Engineering a Nanobody Against a Leptospira Metal-Binding Protein

A surface that mixes charged and nonpolar side chains poses a chemical problem: a binder must cover the nonpolar groups without stripping water from charges that it leaves unpaired. The site considered here, on a metal-binding protein from Leptospira, was such a surface, and much of it lay in loops.

The target sequence, possibly one domain of the protein, was: MNLISLFQRRKEGQIQNVESVSADWEEAIFICSKCAMKISGETNGRRTRLKSELKDALRLEGILGVKVLEVSCLDVCERNRIAIGSSINSKLSKNILLSPPGISGKKLLPIIFPDRFKS

The starting binder, a nanobody (VHH) of 119 residues, was: EVQLVESGGGVVQPGGSLRLSCAASGFTLSKFAMSWVRQAPGKGPEWVSSIFASGSTTMYADSVKGRFTISRDNSKNTLYLQMNSLRPEDTALYYCAKDRLGGRRFDRSSQGTLVTVSS

Co-folded model of the target and the binder:
Amino acid sequence: MNLISLFQRRKEGQIQNVESVSADWEEAIFICSKCAMKISGETNGRRTRLKSELKDALRLEGILGVKVLEVSCLDVCERNRIAIGSSINSKLSKNILLSPPGISGKKLLPIIFPDRFKS
Amino acid sequence: EVQLVESGGGVVQPGGSLRLSCAASGFTLSKFAMSWVRQAPGKGPEWVSSIFASGSTTMYADSVKGRFTISRDNSKNTLYLQMNSLRPEDTALYYCAKDRLGGRRFDRSSQGTLVTVSS
């Protein structure tokens, strides 16, 4: 059995169709865990403080459709700052926020989403 | 059953005022951020204004800032849009929706209320 035949056999006998399904979220906020781990009080070793802060702020304000995710790195690293990205701001020229330690989710949330429909 | 019912639309001359209402049933309005959205004939939906559940933050599209005021009366489970200094370009179907801050999609679950600004 040559390599091409084996590859074709795997595709035909083990079809793994890519399907799409609906999610209950439309936008995401990304928190750099590496940044948080370098700053005392910004992680408990399993979870960033900012994830909890932002999830609580979203729930308190009744804002739907936003997922808060921890990622290992956002390719931006500044001392004493936590990099935050979002799917909303991904096309902006300055699309990474550098959060100071200790900021509340309530203060940070409007900064992340200042204008979702600015032209 | 979750319902949003808009009212208060009509025909008004340029420079006039209207107050739109959005009555919610089947859910507690005060737990959600809420938005007004409009759709002009032959155009896609356009975000107009939002208000956070706490009432701490109101936001407006640049085209309506200074002329429109979003508010809520949680005891009546109702959202409002006060529209002053109306212009012909404000002519649209207006509807309310749960705010999806940072979302790029507006799911209309209601009929809306028509505003026509015409000299």

Residues are numbered sequentially along each chain, not by an antibody scheme, and CDR1 to CDR3 are the nanobody's variable loops. All structures and binding effects were computed predictions rather than measurements. Each variant was made by substitution in the best binder so far, called the baseline, and compared with it.

1. The predicted outcome of Thr57 to Phe with Thr58 to Ala, both in CDR2, was a gain in binding. The starting nanobody had no reliable placement on the target, whereas the variant docked with Phe57 against target Pro110. Ala58 made no consistent contact. An aromatic face suits the nonpolar ring of proline, which may explain the gain, although neither substitution was tested alone. Both entered the baseline.

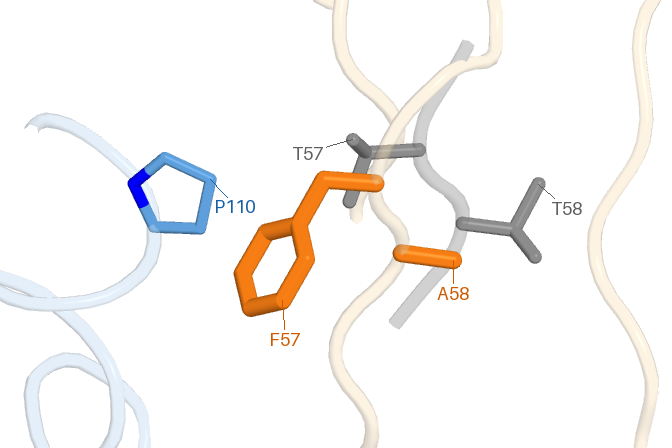
Thr57 to Phe and Thr58 to Ala near target Pro110, with old side chains in gray, new ones in orange and the target residue in blue. Each close-up shows one of several predicted models, with close polar atoms joined by dashes; the text goes by what most predictions agree on, which may be fewer bonds.

2. Engineered into the baseline, Ser50 to Tyr and Ala53 to Val greatly loosened predicted binding. Ser50 had made no regular contact, but Ala53, in CDR2, had rested against target Glu61 and hydrogen-bonded to it through its backbone. The variant could not be placed with confidence. A branched valine may have crowded this close approach, though the tyrosine could also have contributed.

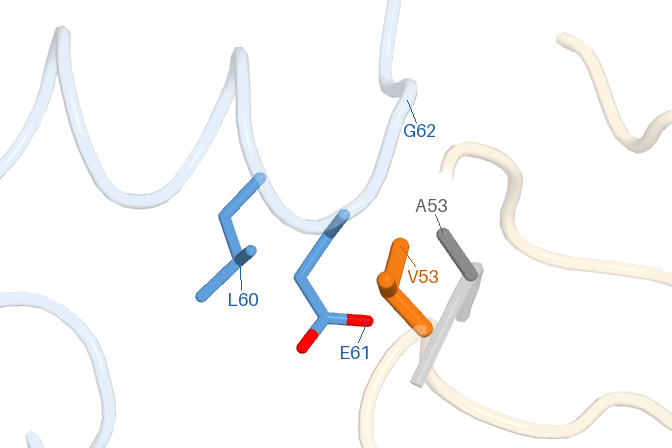
Ala53 to Val beside target Leu60, Glu61 and Gly62.

3. The Ala53 to Asn variant was expected to bind far less avidly than the baseline. No dependable docking remained. Asparagine offers hydrogen bonds, but position 53 had already bonded to target Glu61 through its main chain, so the larger side chain probably obstructed an existing fit.

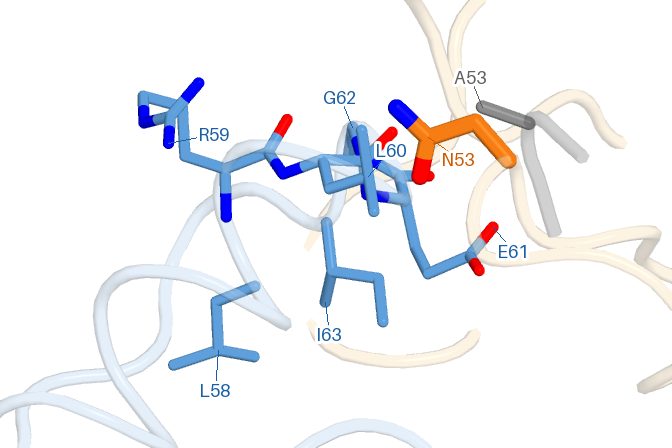
Ala53 to Asn, laid onto the baseline pose, with target Leu58 through Ile63.

4. Prediction placed Ser54 to Lys with Leu101 to Gln far below the baseline. Ser54 had hydrogen-bonded to target Glu61 through both backbone and side chain, while Leu101, in CDR3, had lain against target Ile63 and Val66. The variant had no well-defined binding mode. Because a polar contact and a nonpolar one changed together, this comparison alone could not assign the loss.

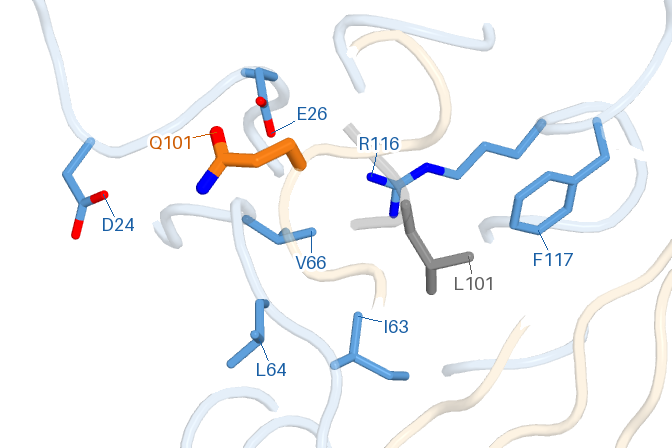
Leu101 to Gln, superimposed on the baseline pose, near target Ile63, Leu64 and Val66.

5. When Ala33 to Tyr and Phe57 to Tyr were introduced, modelled binding stayed about the same. In CDR1, Tyr33 kept alanine's backbone hydrogen bonds with target Glu61 and Gly62 and its contact with Ile63. Tyr57 still met target Pro110, and it also touched Phe113 and hydrogen-bonded to that residue's backbone. Binder Lys65 gained a salt bridge to target Asp115. These additions brought no clear advantage, and the baseline was retained.

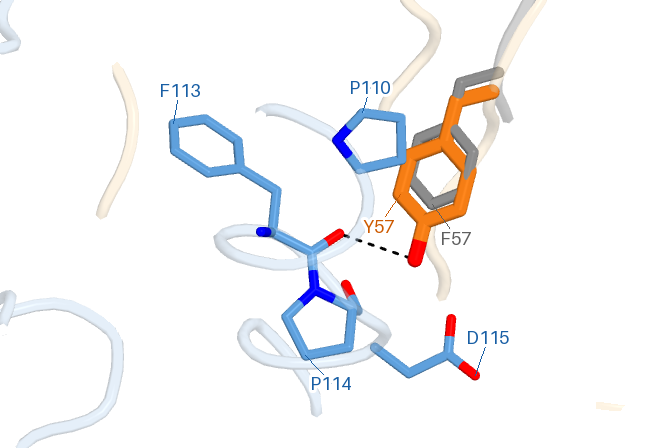
Phe57 to Tyr with target Pro110, Phe113, Pro114 and Asp115.

6. Consider Ser54 to Asn, which sharply worsened predicted binding. Serine's hydrogen bonds to target Glu61 gave way to an uncertain placement of the whole nanobody. Both residues are polar, but an amide holds its donor farther from the backbone than serine's hydroxyl does, which suggested that geometry mattered here.

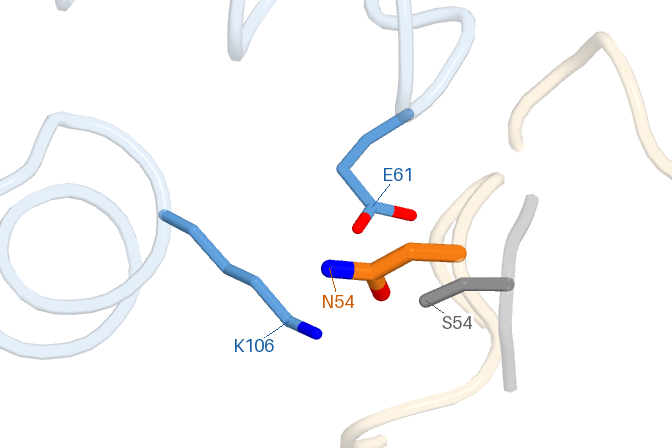
Ser54 to Asn, laid onto the baseline pose, with target Glu61 and Lys106.

7. The computed outcome of Gly102 to Lys with Gly103 to Asp was a large loss of binding. Gly102 had only grazed target Glu27, and Gly103 had no persistent partner, so direct contacts did not explain why the variant lacked a reliable pose. Glycine permits backbone angles that other residues resist, and CDR3 may have needed that freedom.

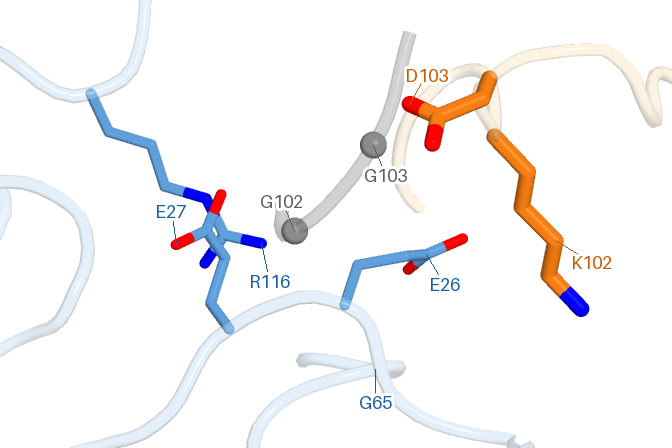
Gly102 to Lys and Gly103 to Asp, overlaid on the baseline pose, near target Glu26, Glu27, Gly65 and Arg116.

8. Built into the baseline, Phe52 to His and Phe57 to Val severely weakened predicted binding. Phe52 had contacted target Glu61, Ile63, Leu109 and Pro110, with Phe57 also covering the proline. The variant found no convincing position. A more polar ring and a shorter side chain probably covered this largely nonpolar patch poorly, although their effects were not separated.

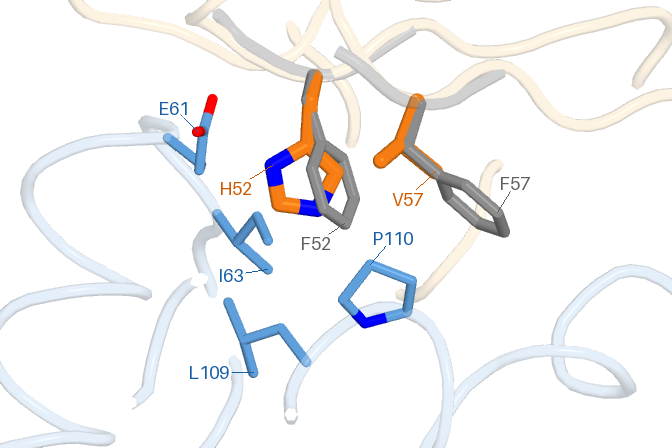
Phe52 to His and Phe57 to Val, laid onto the baseline pose, with target Glu61, Ile63, Leu109 and Pro110.

9. The Leu101 to Gln variant was expected to bind much as the baseline did. Gln101 gave up target Ile63, kept Val66, reached Glu27 and formed a main-chain hydrogen bond with Leu64. It was not carried forward, but its tolerance pointed to Ser54 to Lys as the likely source of the loss in variant 4.

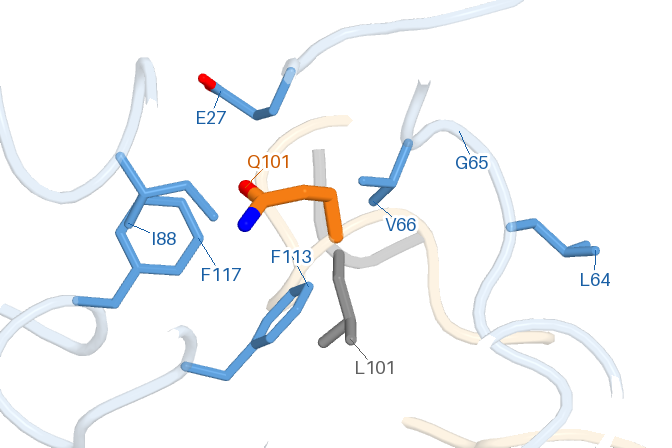
Leu101 to Gln among target Glu27, Leu64, Gly65 and Val66.

10. Modelling ranked Ala33 to Met with Phe52 to Arg far below the baseline. Both original residues had touched target Ile63, and the variant no longer docked reliably. Arginine would have brought a charge to the patch formed by target Ile63, Leu109 and Pro110, a plausible penalty, though this pair alone could not establish it.

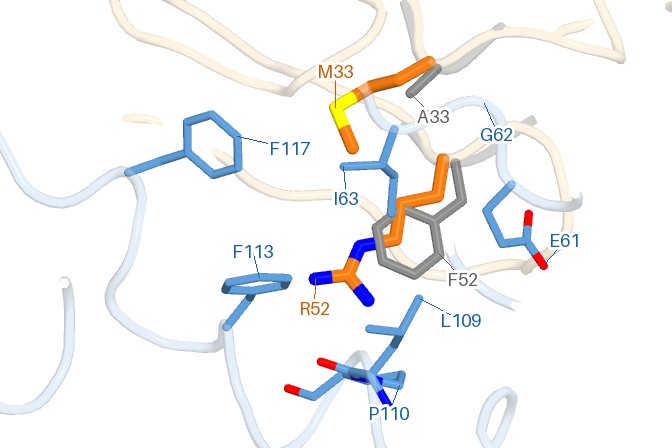
Phe52 to Arg and Ala33 to Met, superimposed on the baseline pose, near target Glu61, Ile63, Leu109 and Pro110.

11. When Phe32 to His and Phe57 to Met were introduced, predicted binding weakened. His32, like the phenylalanine, only brushed target Glu61 and Gly62. Met57 still reached target Pro110, but binder Phe52 lost its contact with that proline. A flexible chain at 57 may have supported the neighboring ring less well, although an effect of His32 could not be excluded.

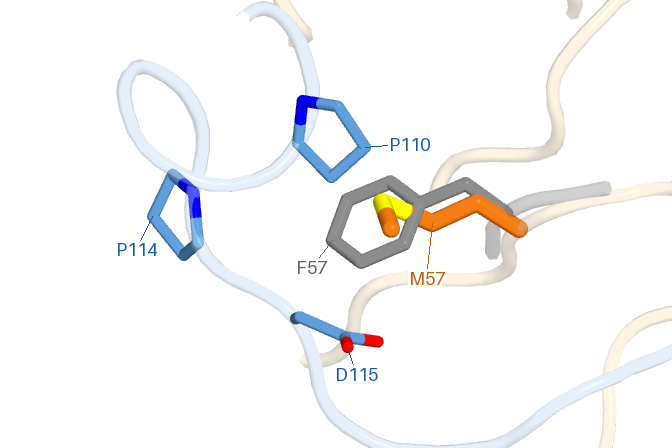
Phe57 to Met with target Pro110, Pro114 and Asp115.

12. Consider Phe32 to Tyr, which left computed binding essentially unchanged. The ring exchanged glancing contacts with target Glu61 and Gly62 for packing against Leu64. This apparently peripheral CDR1 position accommodated a hydroxyl without profiting from it, and Phe32 was kept.

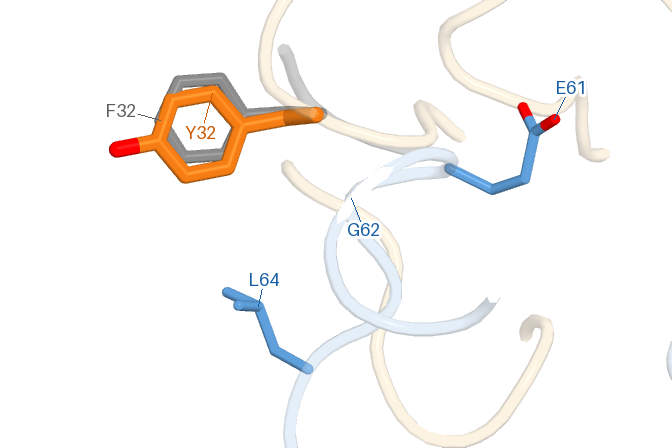
Phe32 to Tyr beside target Glu61, Gly62 and Leu64.

13. The predicted outcome of Ala33 to Met alone was a gain in binding. Met33 retained contact with target Ile63 and the backbone hydrogen bond with Gly62, though not the one with Glu61. Elsewhere, target Arg116 gained a hydrogen bond from binder Ser50 and a salt bridge with binder Asp99. The benefit may therefore have been indirect, through an adjustment that the rigid tyrosine of variant 5 did not produce. The result also implicated Arg52 in the loss seen in variant 10. Met33 joined the baseline.

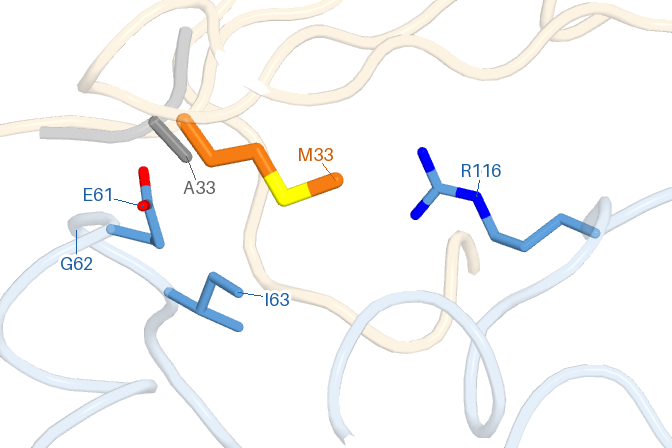
Ala33 to Met with target Glu61, Gly62, Ile63 and Arg116.

14. Engineered into this new baseline, Ser54 to Lys and Arg104 to Tyr greatly loosened modelled binding. Lys54 lay against target Leu60 and Glu61 and kept the backbone hydrogen bond to Glu61, but the side-chain bond disappeared and no salt bridge replaced it. Tyr104 skimmed target Phe117, whereas arginine had made no stable contact. Together with variants 4 and 6, this suggested that the hydroxyl at 54 was worth more than a nominally complementary charge, although Tyr104 was not tested alone.

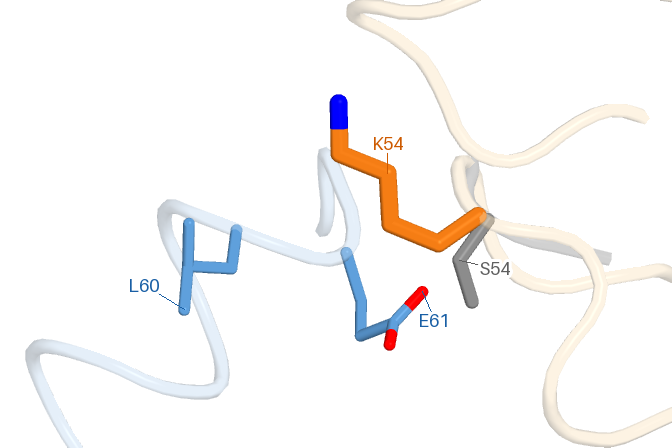
Ser54 to Lys beside target Leu60 and Glu61.

15. The variant carrying Lys31 to Tyr and Arg100 to His was expected to bind less avidly than the baseline. Position 31 remained in marginal contact with target Gly62. Arg100 had formed salt bridges with target Asp24 and Glu26, whereas the shorter, mostly neutral histidine simply rested against Leu64 and Gly65. Binder Leu101 shifted from target Ile63 toward Glu26, Glu27 and Gly65, and binder Ser50 and Asp99 lost their bonds to target Arg116. The decline may have reflected this wider rearrangement as well as the missing charge.

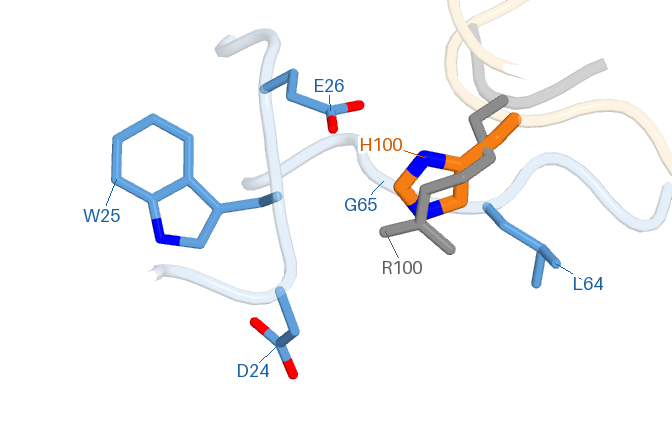
Arg100 to His with target Asp24, Trp25, Glu26, Leu64 and Gly65.

16. Prediction placed Arg100 to Leu level with the baseline. The salt bridges to target Asp24 and Glu26 vanished, but leucine settled against target Glu27, Phe113 and Arg116. Binder Leu101 traded target Ile63 and Val66 for Glu26 and Phe117. Binder Asp99 lost its salt bridge to target Arg116, while binder Asp62 gained one to target Lys118. The new contacts apparently offset the old, so a charge at 100 was not indispensable. Arg100 nevertheless remained in the baseline.

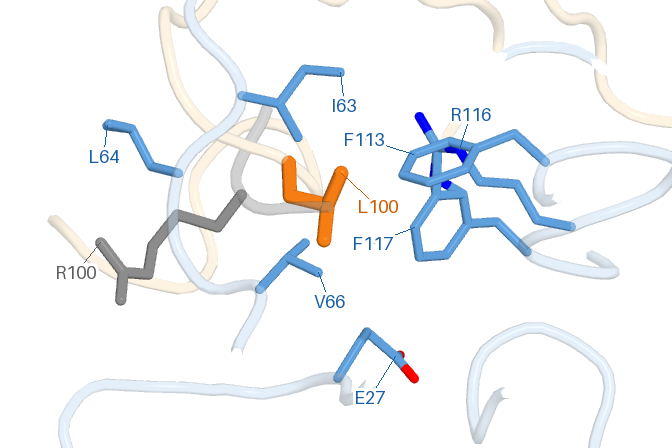
Arg100 to Leu among target Glu27, Leu64, Phe113 and Arg116.

17. When Ser54 to Thr and Leu101 to Met were introduced, predicted binding improved. Threonine preserved serine's hydrogen bonds to target Glu61 and added packing against Leu60 and Glu61, as suits a hydroxyl accompanied by a methyl group. Met101 contacted target Ile63, Val66, Phe113 and Arg116, as leucine had in this baseline, but lacked its backbone bond with Leu64. Binder Arg100 gained packing and a main-chain hydrogen bond with target Gly65. Neither substitution could be credited alone, and both were carried forward.

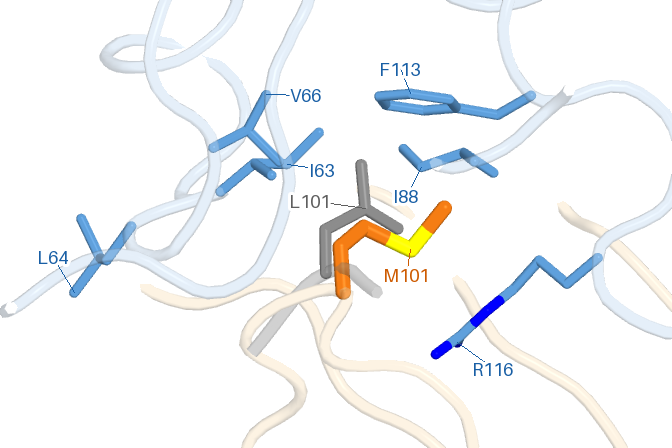
Leu101 to Met with target Ile63, Val66, Phe113 and Arg116.

18. Consider Phe57 to Tyr with Met101 to Leu, which worsened computed binding. Tyr57 stayed on target Pro110 and added hydrogen bonds to the backbone of Phe113 and Pro114. Leu101, however, touched only target Glu27 and Phe113, giving up Ile63, Val66 and Arg116. Binder Asp99 lost its salt bridge to target Arg116, binder Arg100 left target Gly65, and binder Arg104 approached the like charge of target Lys91. Since Tyr57 had been tolerated in variant 5, removal of methionine was the likelier cause, though unproven. The baseline was retained.

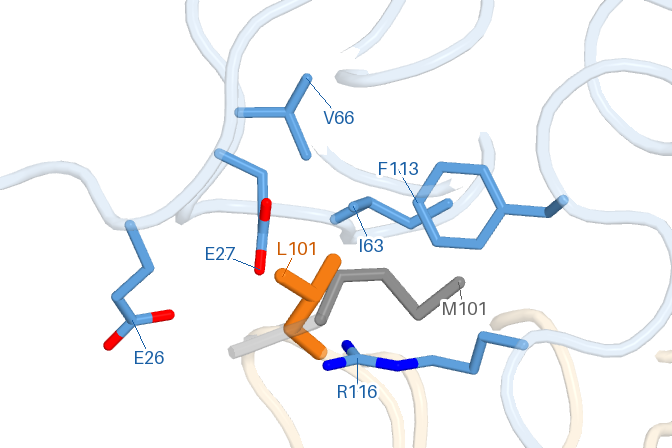
Met101 to Leu near target Glu27, Ile63, Val66, Phe113 and Arg116.

The best design overall was variant 17, which combined Ala33 to Met, Ser54 to Thr, Thr57 to Phe, Thr58 to Ala and Leu101 to Met. It was predicted to bind far better than the starting nanobody, although confidence in its modelled interface was only moderate.

Its sequence was: EVQLVESGGGVVQPGGSLRLSCAASGFTLSKFMMSWVRQAPGKGPEWVSSIFATGSFAMYADSVKGRFTISRDNSKNTLYLQMNSLRPEDTALYYCAKDRMGGRRFDRSSQGTLVTVSS

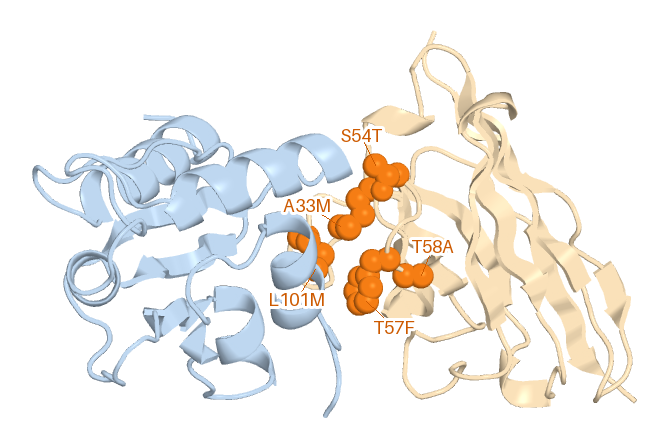
The whole final complex, with the target in pale blue, the binder in pale orange and side chains that differ from the start as orange spheres.

The predictions favored a binder that fitted closely around target Glu61 and covered the adjoining nonpolar surface. The glutamate was held by binder Ala53, Thr54 and Ser56, with a very small side chain preferred at 53 and a short, hydroxyl-bearing one at 54. Aromatic rings at binder positions 52 and 57 together covered target Ile63, Leu109, Pro110 and Phe113. Flexible, nonpolar methionine was favored at 33 and probably at 101, both reaching target Ile63. Around this core, binder Ser50 and Asp99 engaged target Arg116, and binder Arg100 paired with target Glu26, although leucine at 100 served about as well through other contacts.

The predictions argued against larger residues at binder position 53 and against lysine or asparagine at 54. On the less direct evidence of paired substitutions, they also disfavored polar or charged replacements for Phe52, nonaromatic residues at 57, and charged residues in place of Gly102 and Gly103. Added hydrogen bonds did not in themselves improve predicted binding, and the favored designs kept both the close polar fit at target Glu61 and the nonpolar packing beside it.